Interviewer: The target is the sulfurtransferase TusA, with this sequence: MNFDVELNTLGMQCPVPIVKTAKKMKELQIGQVLKVISDDEGIKEDMPAWCKTTGNEFLGLEESGGQYTVYVKKVVG

The starting nanobody is: QVQLVESGGGLVQAGGSLRLSCAASGFISRAYITAWFRRAPGKEREFVAAIFVPRGRTFYTDSVKGRFTISRDHAKNTVSLQMNSLRPEDTAVYYCATLDLLTFEAYWGQGTRVTVSA

The two are predicted to dock like this:
Amino acid sequence: MNFDVELNTLGMQCPVPIVKTAKKMKELQIGQVLKVISDDEGIKEDMPAWCKTTGNEFLGLEESGGQYTVYVKKVVG
Amino acid sequence: QVQLVESGGGLVQAGGSLRLSCAASGFISRAYITAWFRRAPGKEREFVAAIFVPRGRTFYTDSVKGRFTISRDHAKNTVSLQMNSLRPEDTAVYYCATLDLLTFEAYWGQGTRVTVSA
């Protein structure tokens, strides 16, 4: 999936991946896609929940070998 | 403007329990993290527990796992920290903090003192 910015959160436990995502998203322009890499299983539900409640768009999740890649789109300024 | 007010601190004997509360006034977005931190005399502030809203996922530092429980009361707009099996090393000023995950603005309470005597 195409993306504009990558954020690596491997080795970081919740809530750190969500906090870093929120911080990075403030730096993006509306319409840009953030790729987030994590090994925290909870991100599979945390990220869609964060997107739903903030109004940003959850584009997808890929999972391989205990590693999760999430794509989120900045929709709200 | 958001204001956080802690309550529930006090003096308790080792093995006892206390329940701290963090009440928020004003508007916070529907996505936020509320955390408890503590500062013992002469030490740096350390993380204790956090809850991610809306999902309600909780996080604890290792030294409090199994003894402390963080929870949210939607009706009262409060986050609580139930502290059981207290030990003298839990003595500290406890602070609640909330990070708004849309605006990335942080708010801190003034702290509540917890003293655990042997």
């Amino acid at each position: 999936m195409n993306f504009d910015v990558e954020l690596n959160t491997l080795g970081m436990q919740c809530p750190v991946p969500i906090v870093k995502t929120a911080k990075k998203m403030k730096e993006l322009q509306i319409g840009q896609v953030l790729k987030v890499i994590s090994d925290d299983e909870g991100i599979k539900e945390d990220m869609p929940a964060w997107c739903k409640t903030t109004g940003n768009e959850f584009l997808g999740l890929e999972e391989s070998g205990g590693q999760y890649t999430v794509y989120v789109k900045k929709v709200v300024g | 403007q958001v204001q956080l007010v802690e309550s529930g601190g006090g003096l308790v004997q080792a093995g006892g329990s206390l329940r701290l509360s963090c009440a928020a006034s004003g508007f916070i977005s529907r996505a936020y993290i509320t955390a408890w931190f503590r500062r013992a005399p002469g030490k740096e502030r350390e993380f204790v527990a956090a809850i991610f809203v809306p999902r309600g996922r909780t996080f604890y530092t290792d030294s409090v796992k199994g003894r402390f429980t963080i929870s949210r009361d939607h009706a009262k707009n409060t986050v609580s920290l139930q502290m059981n099996s207290l030990r003298p090393e839990d003595t500290a000023v406890y602070y609640c903090a909330t990070l708004d995950l849309l605006t990335f603005e942080a708010y801190w309470g003034q702290g509540t003192r917890v003293t655990v005597s042997a």

Designer: All structures and effects discussed here are predictions from a structural model, plausible but untested by experiment.

Interviewer: With residues numbered sequentially along each chain, the first candidate carries Pro54Thr in CDR2 and Leu101Ser in CDR3. How does it fare?

Designer: It is predicted to bind far more weakly than the starting design. Originally, binder Pro54 rests against target Thr53, while binder Leu101 lies on target Val19, Ala22 and Trp50. The candidate cannot be placed reliably on TusA. A small, polar serine probably covers that hydrophobic patch poorly, but losing the rigid proline may also matter.

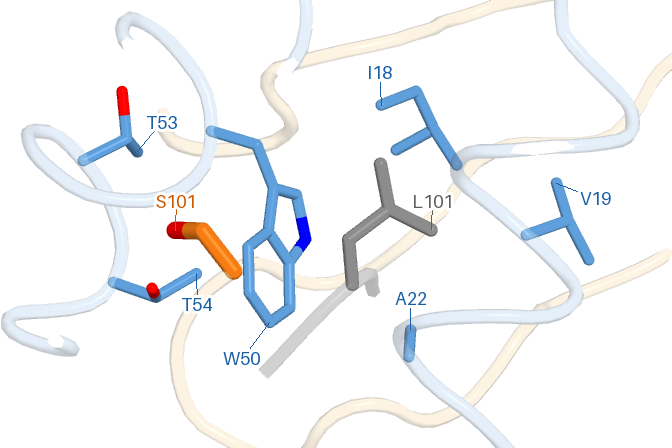
Leu101Ser near target Val19, Ala22 and Trp50, with the old side chain in gray, the new one in orange and target residues in blue. Each close-up shows one of several predicted models, with close polar atoms joined by dashes; some don't hold up in repeat predictions, and the text doesn't count them.

Interviewer: What about Ile33Asp, in CDR1?

Designer: The calculation strongly disfavors it. Binder Ile33 touches target Pro15, and with aspartate the model finds no dependable binding arrangement. A likely reason is that a charged group gives up water and gets no compensating partner from the nonpolar proline ring.

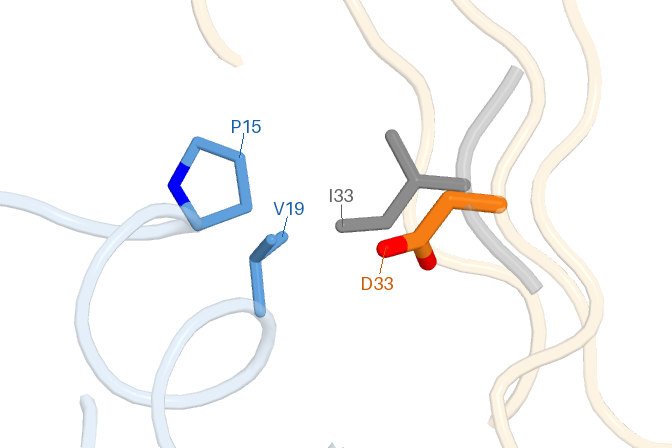
Ile33Asp beside target Pro15 and Val19.

Interviewer: How do Arg55Gln and Arg57Asp do together in CDR2?

Designer: Predicted binding is much weaker. Both arginines face an acidic part of the target: Arg55 forms salt bridges with its Glu45 and Asp46, and Arg57 with its Asp40 and Asp46. The candidate's placement is uncertain. Removing both positive charges and adding a negative one plausibly turns attraction into repulsion, though each mutation's share is unknown.

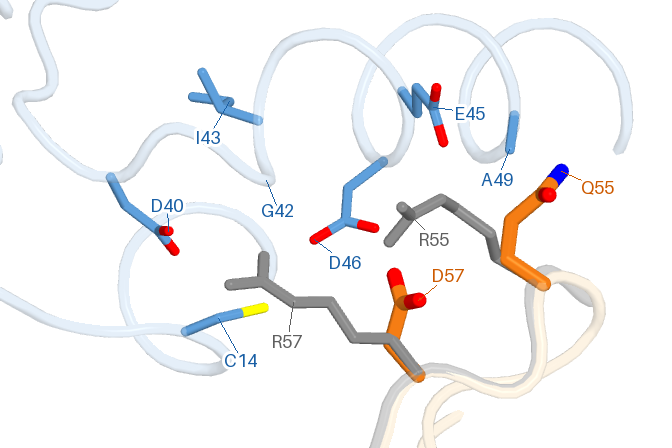
Arg55Gln and Arg57Asp laid onto the earlier design's pose, near target Asp40, Glu45 and Asp46.

Interviewer: And Pro54His with Leu101Ser?

Designer: This candidate is heavily disfavored too, and has no trustworthy bound structure. Both candidates with Ser101 fare badly, which suggests that the leucine's fit against target Val19, Ala22 and Trp50 matters. Both also remove binder Pro54 from beside target Thr53, however, so the causes remain entangled.

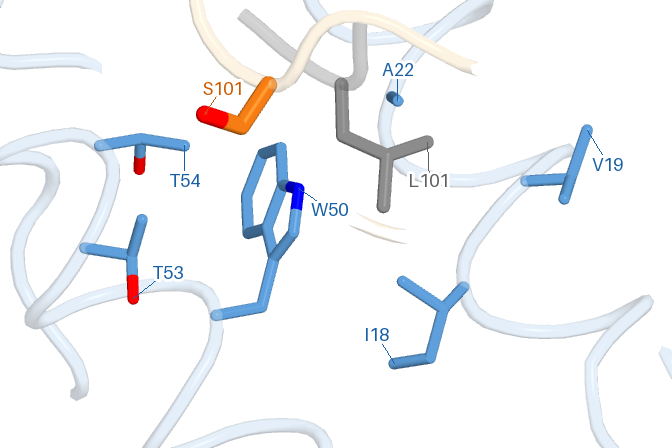
Leu101Ser with target Ile18, Val19, Ala22 and Trp50.

Interviewer: What does Ile33Leu do?

Designer: It is predicted to bind about as tightly as the starting design, which remains the current lead. Leucine keeps the contact with target Pro15, and binder Pro54 and Arg55 now reach target Ala49 without evident benefit. Set beside the aspartate result, this suggests that position 33 tolerates a new shape if it stays nonpolar.

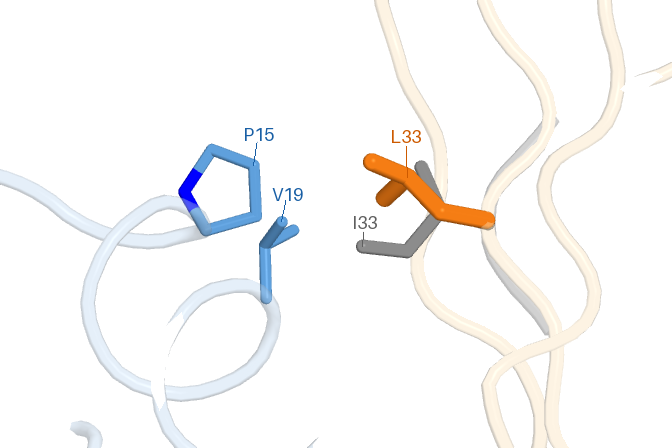
Ile33Leu next to target Pro15 and Val19.

Interviewer: Suppose Phe59Tyr in CDR2 comes with Phe104Pro in CDR3?

Designer: That pair is predicted to bind more weakly. In the current lead, Phe59 covers target Cys14 and Pro15, and Phe104 lies along a target helix at Val19, Ala22, Lys23 and Lys26. The new contacts are too uncertain to describe. Proline probably cannot span that surface and may bend the loop, but the tyrosine's added hydroxyl could contribute as well.

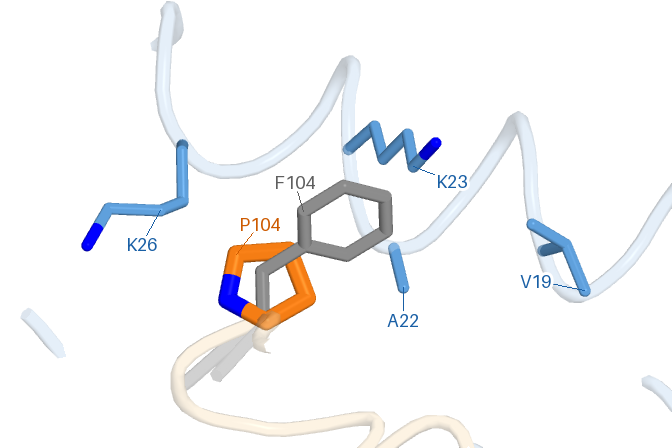
Phe104Pro by target Val19, Ala22, Lys23 and Lys26.

Interviewer: What happens with Arg55Thr alone?

Designer: It is predicted to bind far more tightly and becomes the current lead. The salt bridges to target Glu45 and Asp46 give way to a threonine that sits against Asp46 and hydrogen-bonds to it. Binder Ala31 also gains contact with target Thr53, and binder Pro54 with target Ala49. A short polar side chain may let the loops settle better than a long, flexible arginine does, so a salt bridge is not automatically the best use of a position.

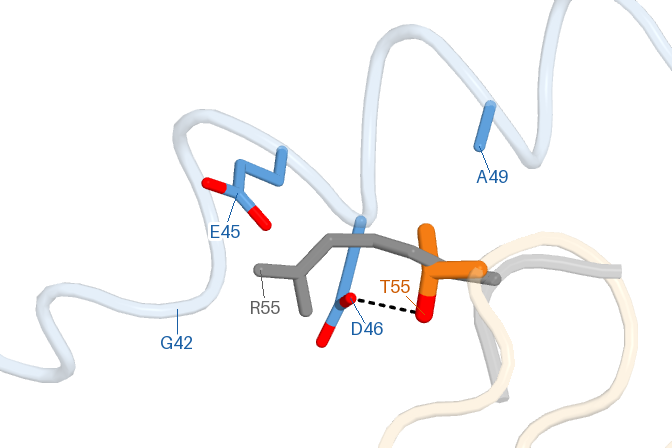
Arg55Thr among target Gly42, Glu45, Asp46 and Ala49.

Interviewer: With Thr55 carried forward, what is the effect of Tyr32Phe in CDR1?

Designer: The calculation disfavors it. Neither residue makes a lasting contact with the target, so the contacts do not explain the cost of removing the hydroxyl.

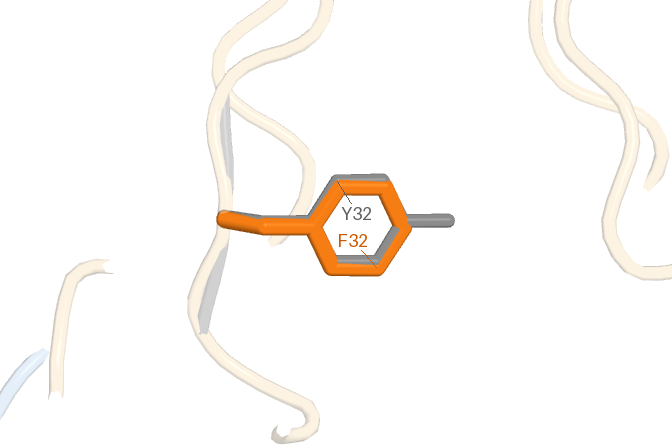
Tyr32Phe, with no target residue close enough to be drawn.

Interviewer: And Tyr32Phe together with Arg57Ser?

Designer: Much weaker binding is predicted. Position 32 still has no steady partner. Binder Arg57 lies against target Cys14, Gly42 and Asp46 and forms salt bridges with Asp40 and Asp46, whereas serine offers only a hydrogen bond to Asp46. Binder Pro54 also leaves target Ala49 and Thr53, and binder Leu101 loses its backbone hydrogen bond to target Trp50. Both mutations may contribute.

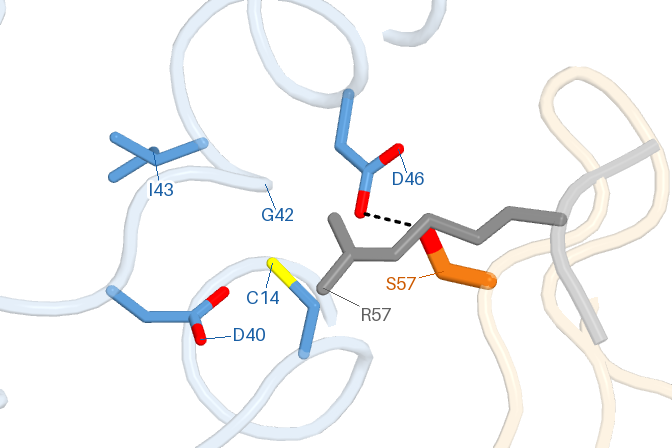
Arg57Ser near target Cys14, Asp40, Gly42 and Asp46.

Interviewer: What does Arg57Ser do by itself?

Designer: It is strongly disfavored even alone. Again a hydrogen bond to target Asp46 replaces the arginine's salt bridges and packing, and binder Pro54 loses target Ala49. New contacts, from binder Ile33 to target Val19 and binder Phe59 to target Gln13, do not make up for it. Unlike position 55, position 57 appears to need reach and positive charge.

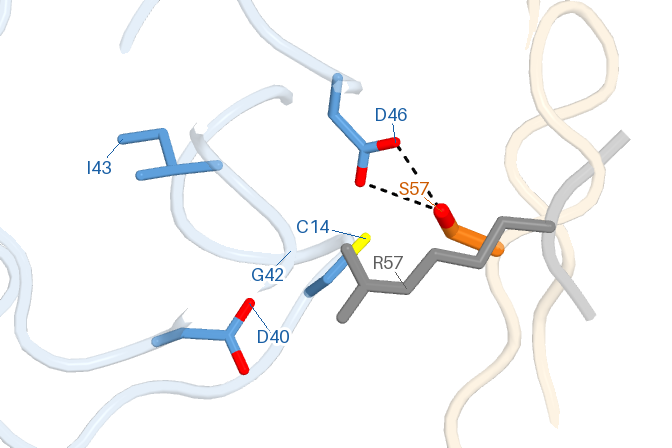
Arg57Ser with target Asp40, Ile43 and Asp46.

Interviewer: How about Phe52Tyr in CDR2 with Leu99Phe in CDR3?

Designer: The candidate is predicted to bind far more weakly. In the current lead, Phe52 nestles against target Ile18, Asp46 and Trp50, and Leu99 meets target Val19. No convincing complex emerges after the mutations. Both add bulk and might crowd a close fit, but neither can be singled out.

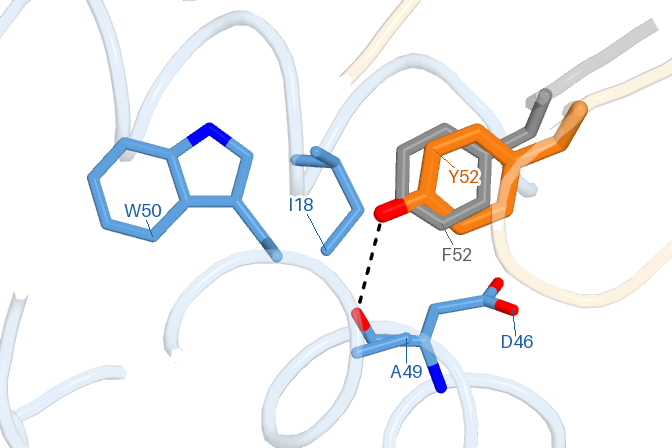
Phe52Tyr beside target Ile18, Asp46, Ala49 and Trp50.

Interviewer: What if Ile33Leu accompanies Arg57Ser?

Designer: The pair is disfavored relative to the current lead. Binder Leu33 keeps target Pro15, but Ser57 again has only its hydrogen bond to target Asp46, and binder Pro54 parts from target Ala49. The setback is smaller than with Arg57Ser alone, so leucine may help here, though its contact does not show how.

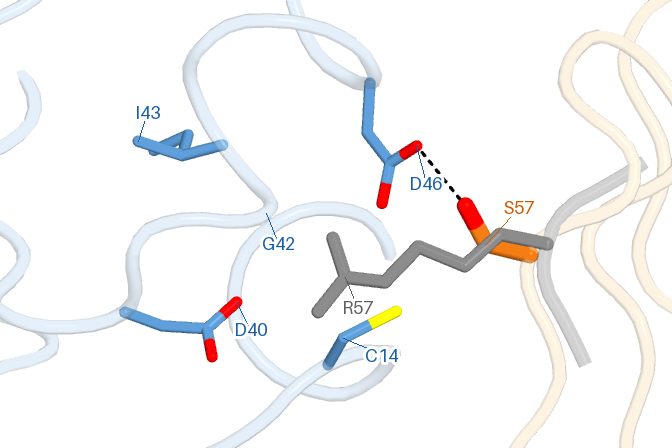
Arg57Ser alongside target Cys14, Asp40 and Asp46.

Interviewer: And Arg57Ser with Phe59Arg?

Designer: Predicted binding is far weaker, although the new contacts look attractive. Binder Arg59 retains the packing on target Cys14 and Pro15, hydrogen-bonds to target Gln13 and the Cys14 backbone, and forms a salt bridge with target Asp40. Yet Ser57 only hydrogen-bonds to target Asp46, and binder Ala31 and Pro54 lose target Thr53 and Ala49, respectively. A nearby arginine apparently cannot stand in for the one at 57.

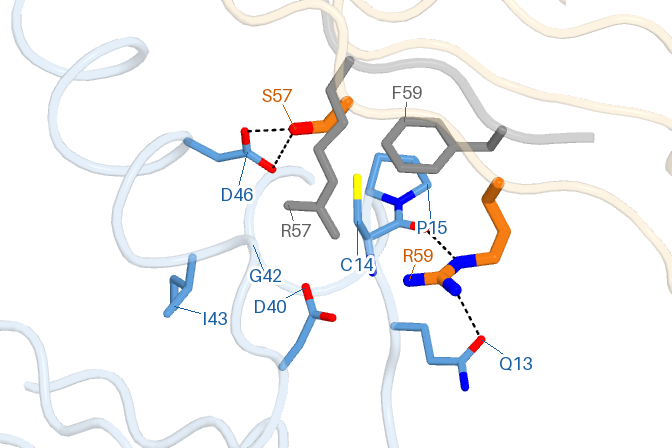
Phe59Arg and Arg57Ser with target Gln13, Cys14, Pro15, Asp40 and Asp46.

Interviewer: What comes of combining Ile33Leu and Phe59Ile?

Designer: This candidate is favored by the calculation, and both mutations join Thr55 in the current lead. Binder Leu33 stays on target Pro15, while position 59 shifts from target Cys14 and Pro15 to Gln13 and Pro15. Binder Phe52 gains target Pro15 and binder Leu102 gains target Val76, though binder Pro54 and Leu99 lose target Ala49 and Val19, respectively. The two aliphatic side chains may fit better around the proline. Ile33Leu alone is neutral in the starting design, but Phe59Ile is not isolated, so the credit belongs to the pair.

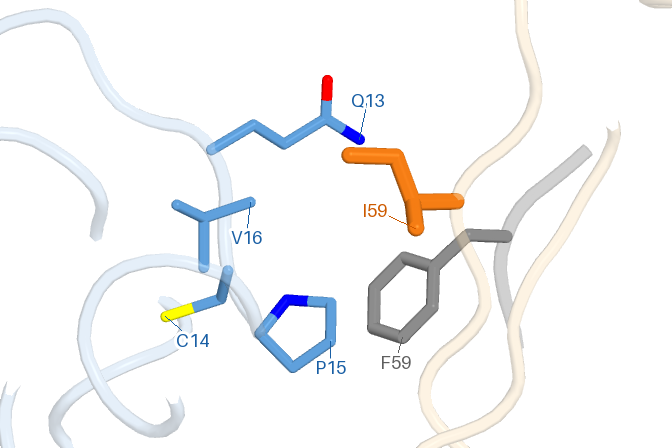
Phe59Ile by target Gln13, Cys14, Pro15 and Val16.

Interviewer: From there, how do Val53Leu in CDR2 and Thr103Leu in CDR3 fare?

Designer: The candidate is predicted to bind more weakly. Binder position 53 has no persistent target contact either way, and position 103 keeps its backbone hydrogen bond to target Lys26. Binder Ile59 loses target Gln13, perhaps reflecting a shift in CDR2, but the contacts do not reveal which mutation is responsible.

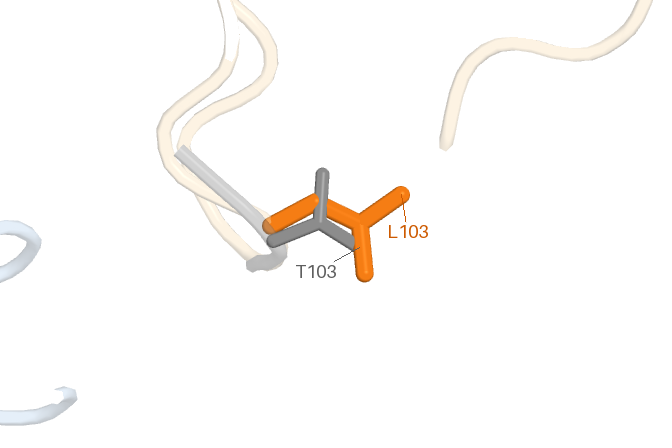
Thr103Leu, with no target residue near enough to be shown.

Interviewer: And Thr103Leu with Ala106Trp?

Designer: Tighter binding is predicted, so both enter the current lead. The backbone hydrogen bond to target Lys26 persists, neither alanine nor tryptophan at 106 steadily touches the target, and binder Leu33 loses target Pro15. These contacts do not explain the gain. An effect on the shape of CDR3 is possible, but neither mutation is seen alone.

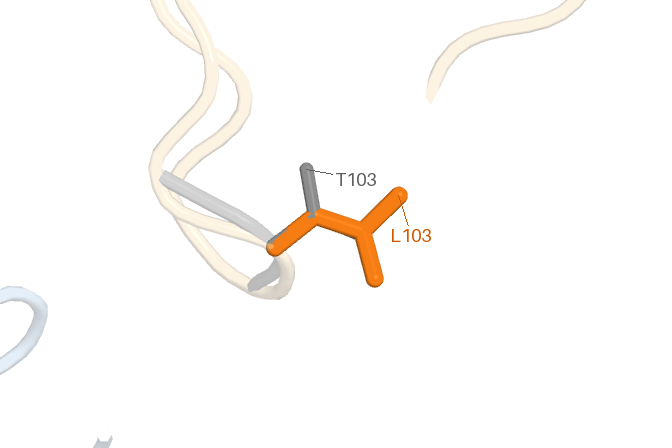
Thr103Leu, with no target residue within drawing range.

Interviewer: What about Ala31Leu in CDR1?

Designer: The calculation disfavors it. Alanine touches target Thr53, while leucine finds no steady partner. Binder Arg30 and Pro54 also lose Thr53, and binder Leu101 loses target Val19. Binder Tyr32, Leu33 and Phe52 pick up target Thr53, Pro15 and Ala49, respectively, without offsetting the loss. The larger side chain probably does not fit where alanine sits and shifts the loops.

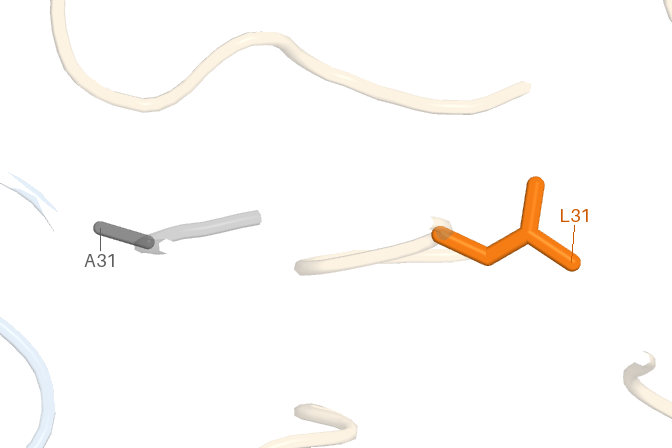
Ala31Leu, with the old binder laid onto the new pose and no target residue close enough to be drawn.

Interviewer: Which design comes out best overall?

Designer: The one carrying Ile33Leu, Arg55Thr, Phe59Ile, Thr103Leu and Ala106Trp. It is predicted to bind far more tightly than the starting nanobody, and its interface is modelled with confidence. Its sequence is: QVQLVESGGGLVQAGGSLRLSCAASGFISRAYLTAWFRRAPGKEREFVAAIFVPTGRTIYTDSVKGRFTISRDHAKNTVSLQMNSLRPEDTAVYYCATLDLLLFEWYWGQGTRVTVSA

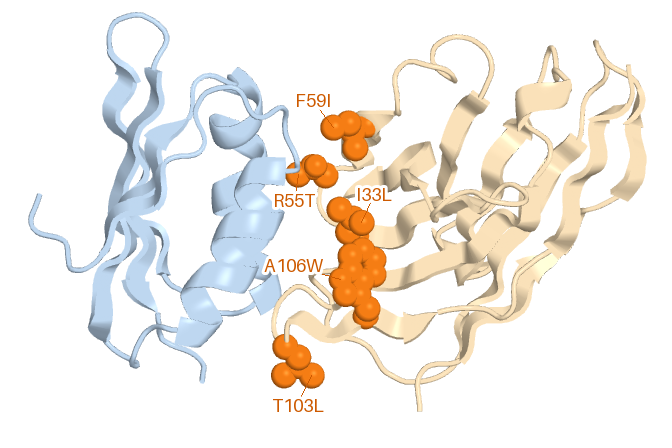
The whole final complex, with the target in pale blue, the binder in pale orange and side chains that differ from the start as orange spheres.

Interviewer: So what does TusA want from a binder?

Designer: At the acidic patch around target Asp46, the predictions favor a long, positive arginine at binder position 57 and a short, hydrogen-bonding threonine at 55. In the best design, Arg57 forms its salt bridges with target Glu45 and Asp46.

Elsewhere they mostly favor nonpolar packing. Binder Phe52 meets target Pro15, Ile18 and Trp50, and binder Ile59, favored together with Leu33, meets target Gln13 and Pro15. Binder Leu101 and Phe104 cover the target helix at Val19 and Ala22, while binder Leu102 reaches target Thr54 and Val76. The backbone at binder positions 101 and 103 hydrogen-bonds to target Trp50 and Lys26, respectively. A small binder Ala31 sits with Arg30 and Pro54 against target Thr53. Leu103 and Trp106 are favored as a pair, for reasons the contacts leave open.

In the binder, the predictions argue against aspartate at 33, serine at 57, leucine at 31 and removing the Tyr32 hydroxyl. On the less direct evidence of paired mutations, they also discourage enlarging Phe52, Val53 or Leu99, replacing Pro54, or giving up the large hydrophobic side chains at 101 and 104.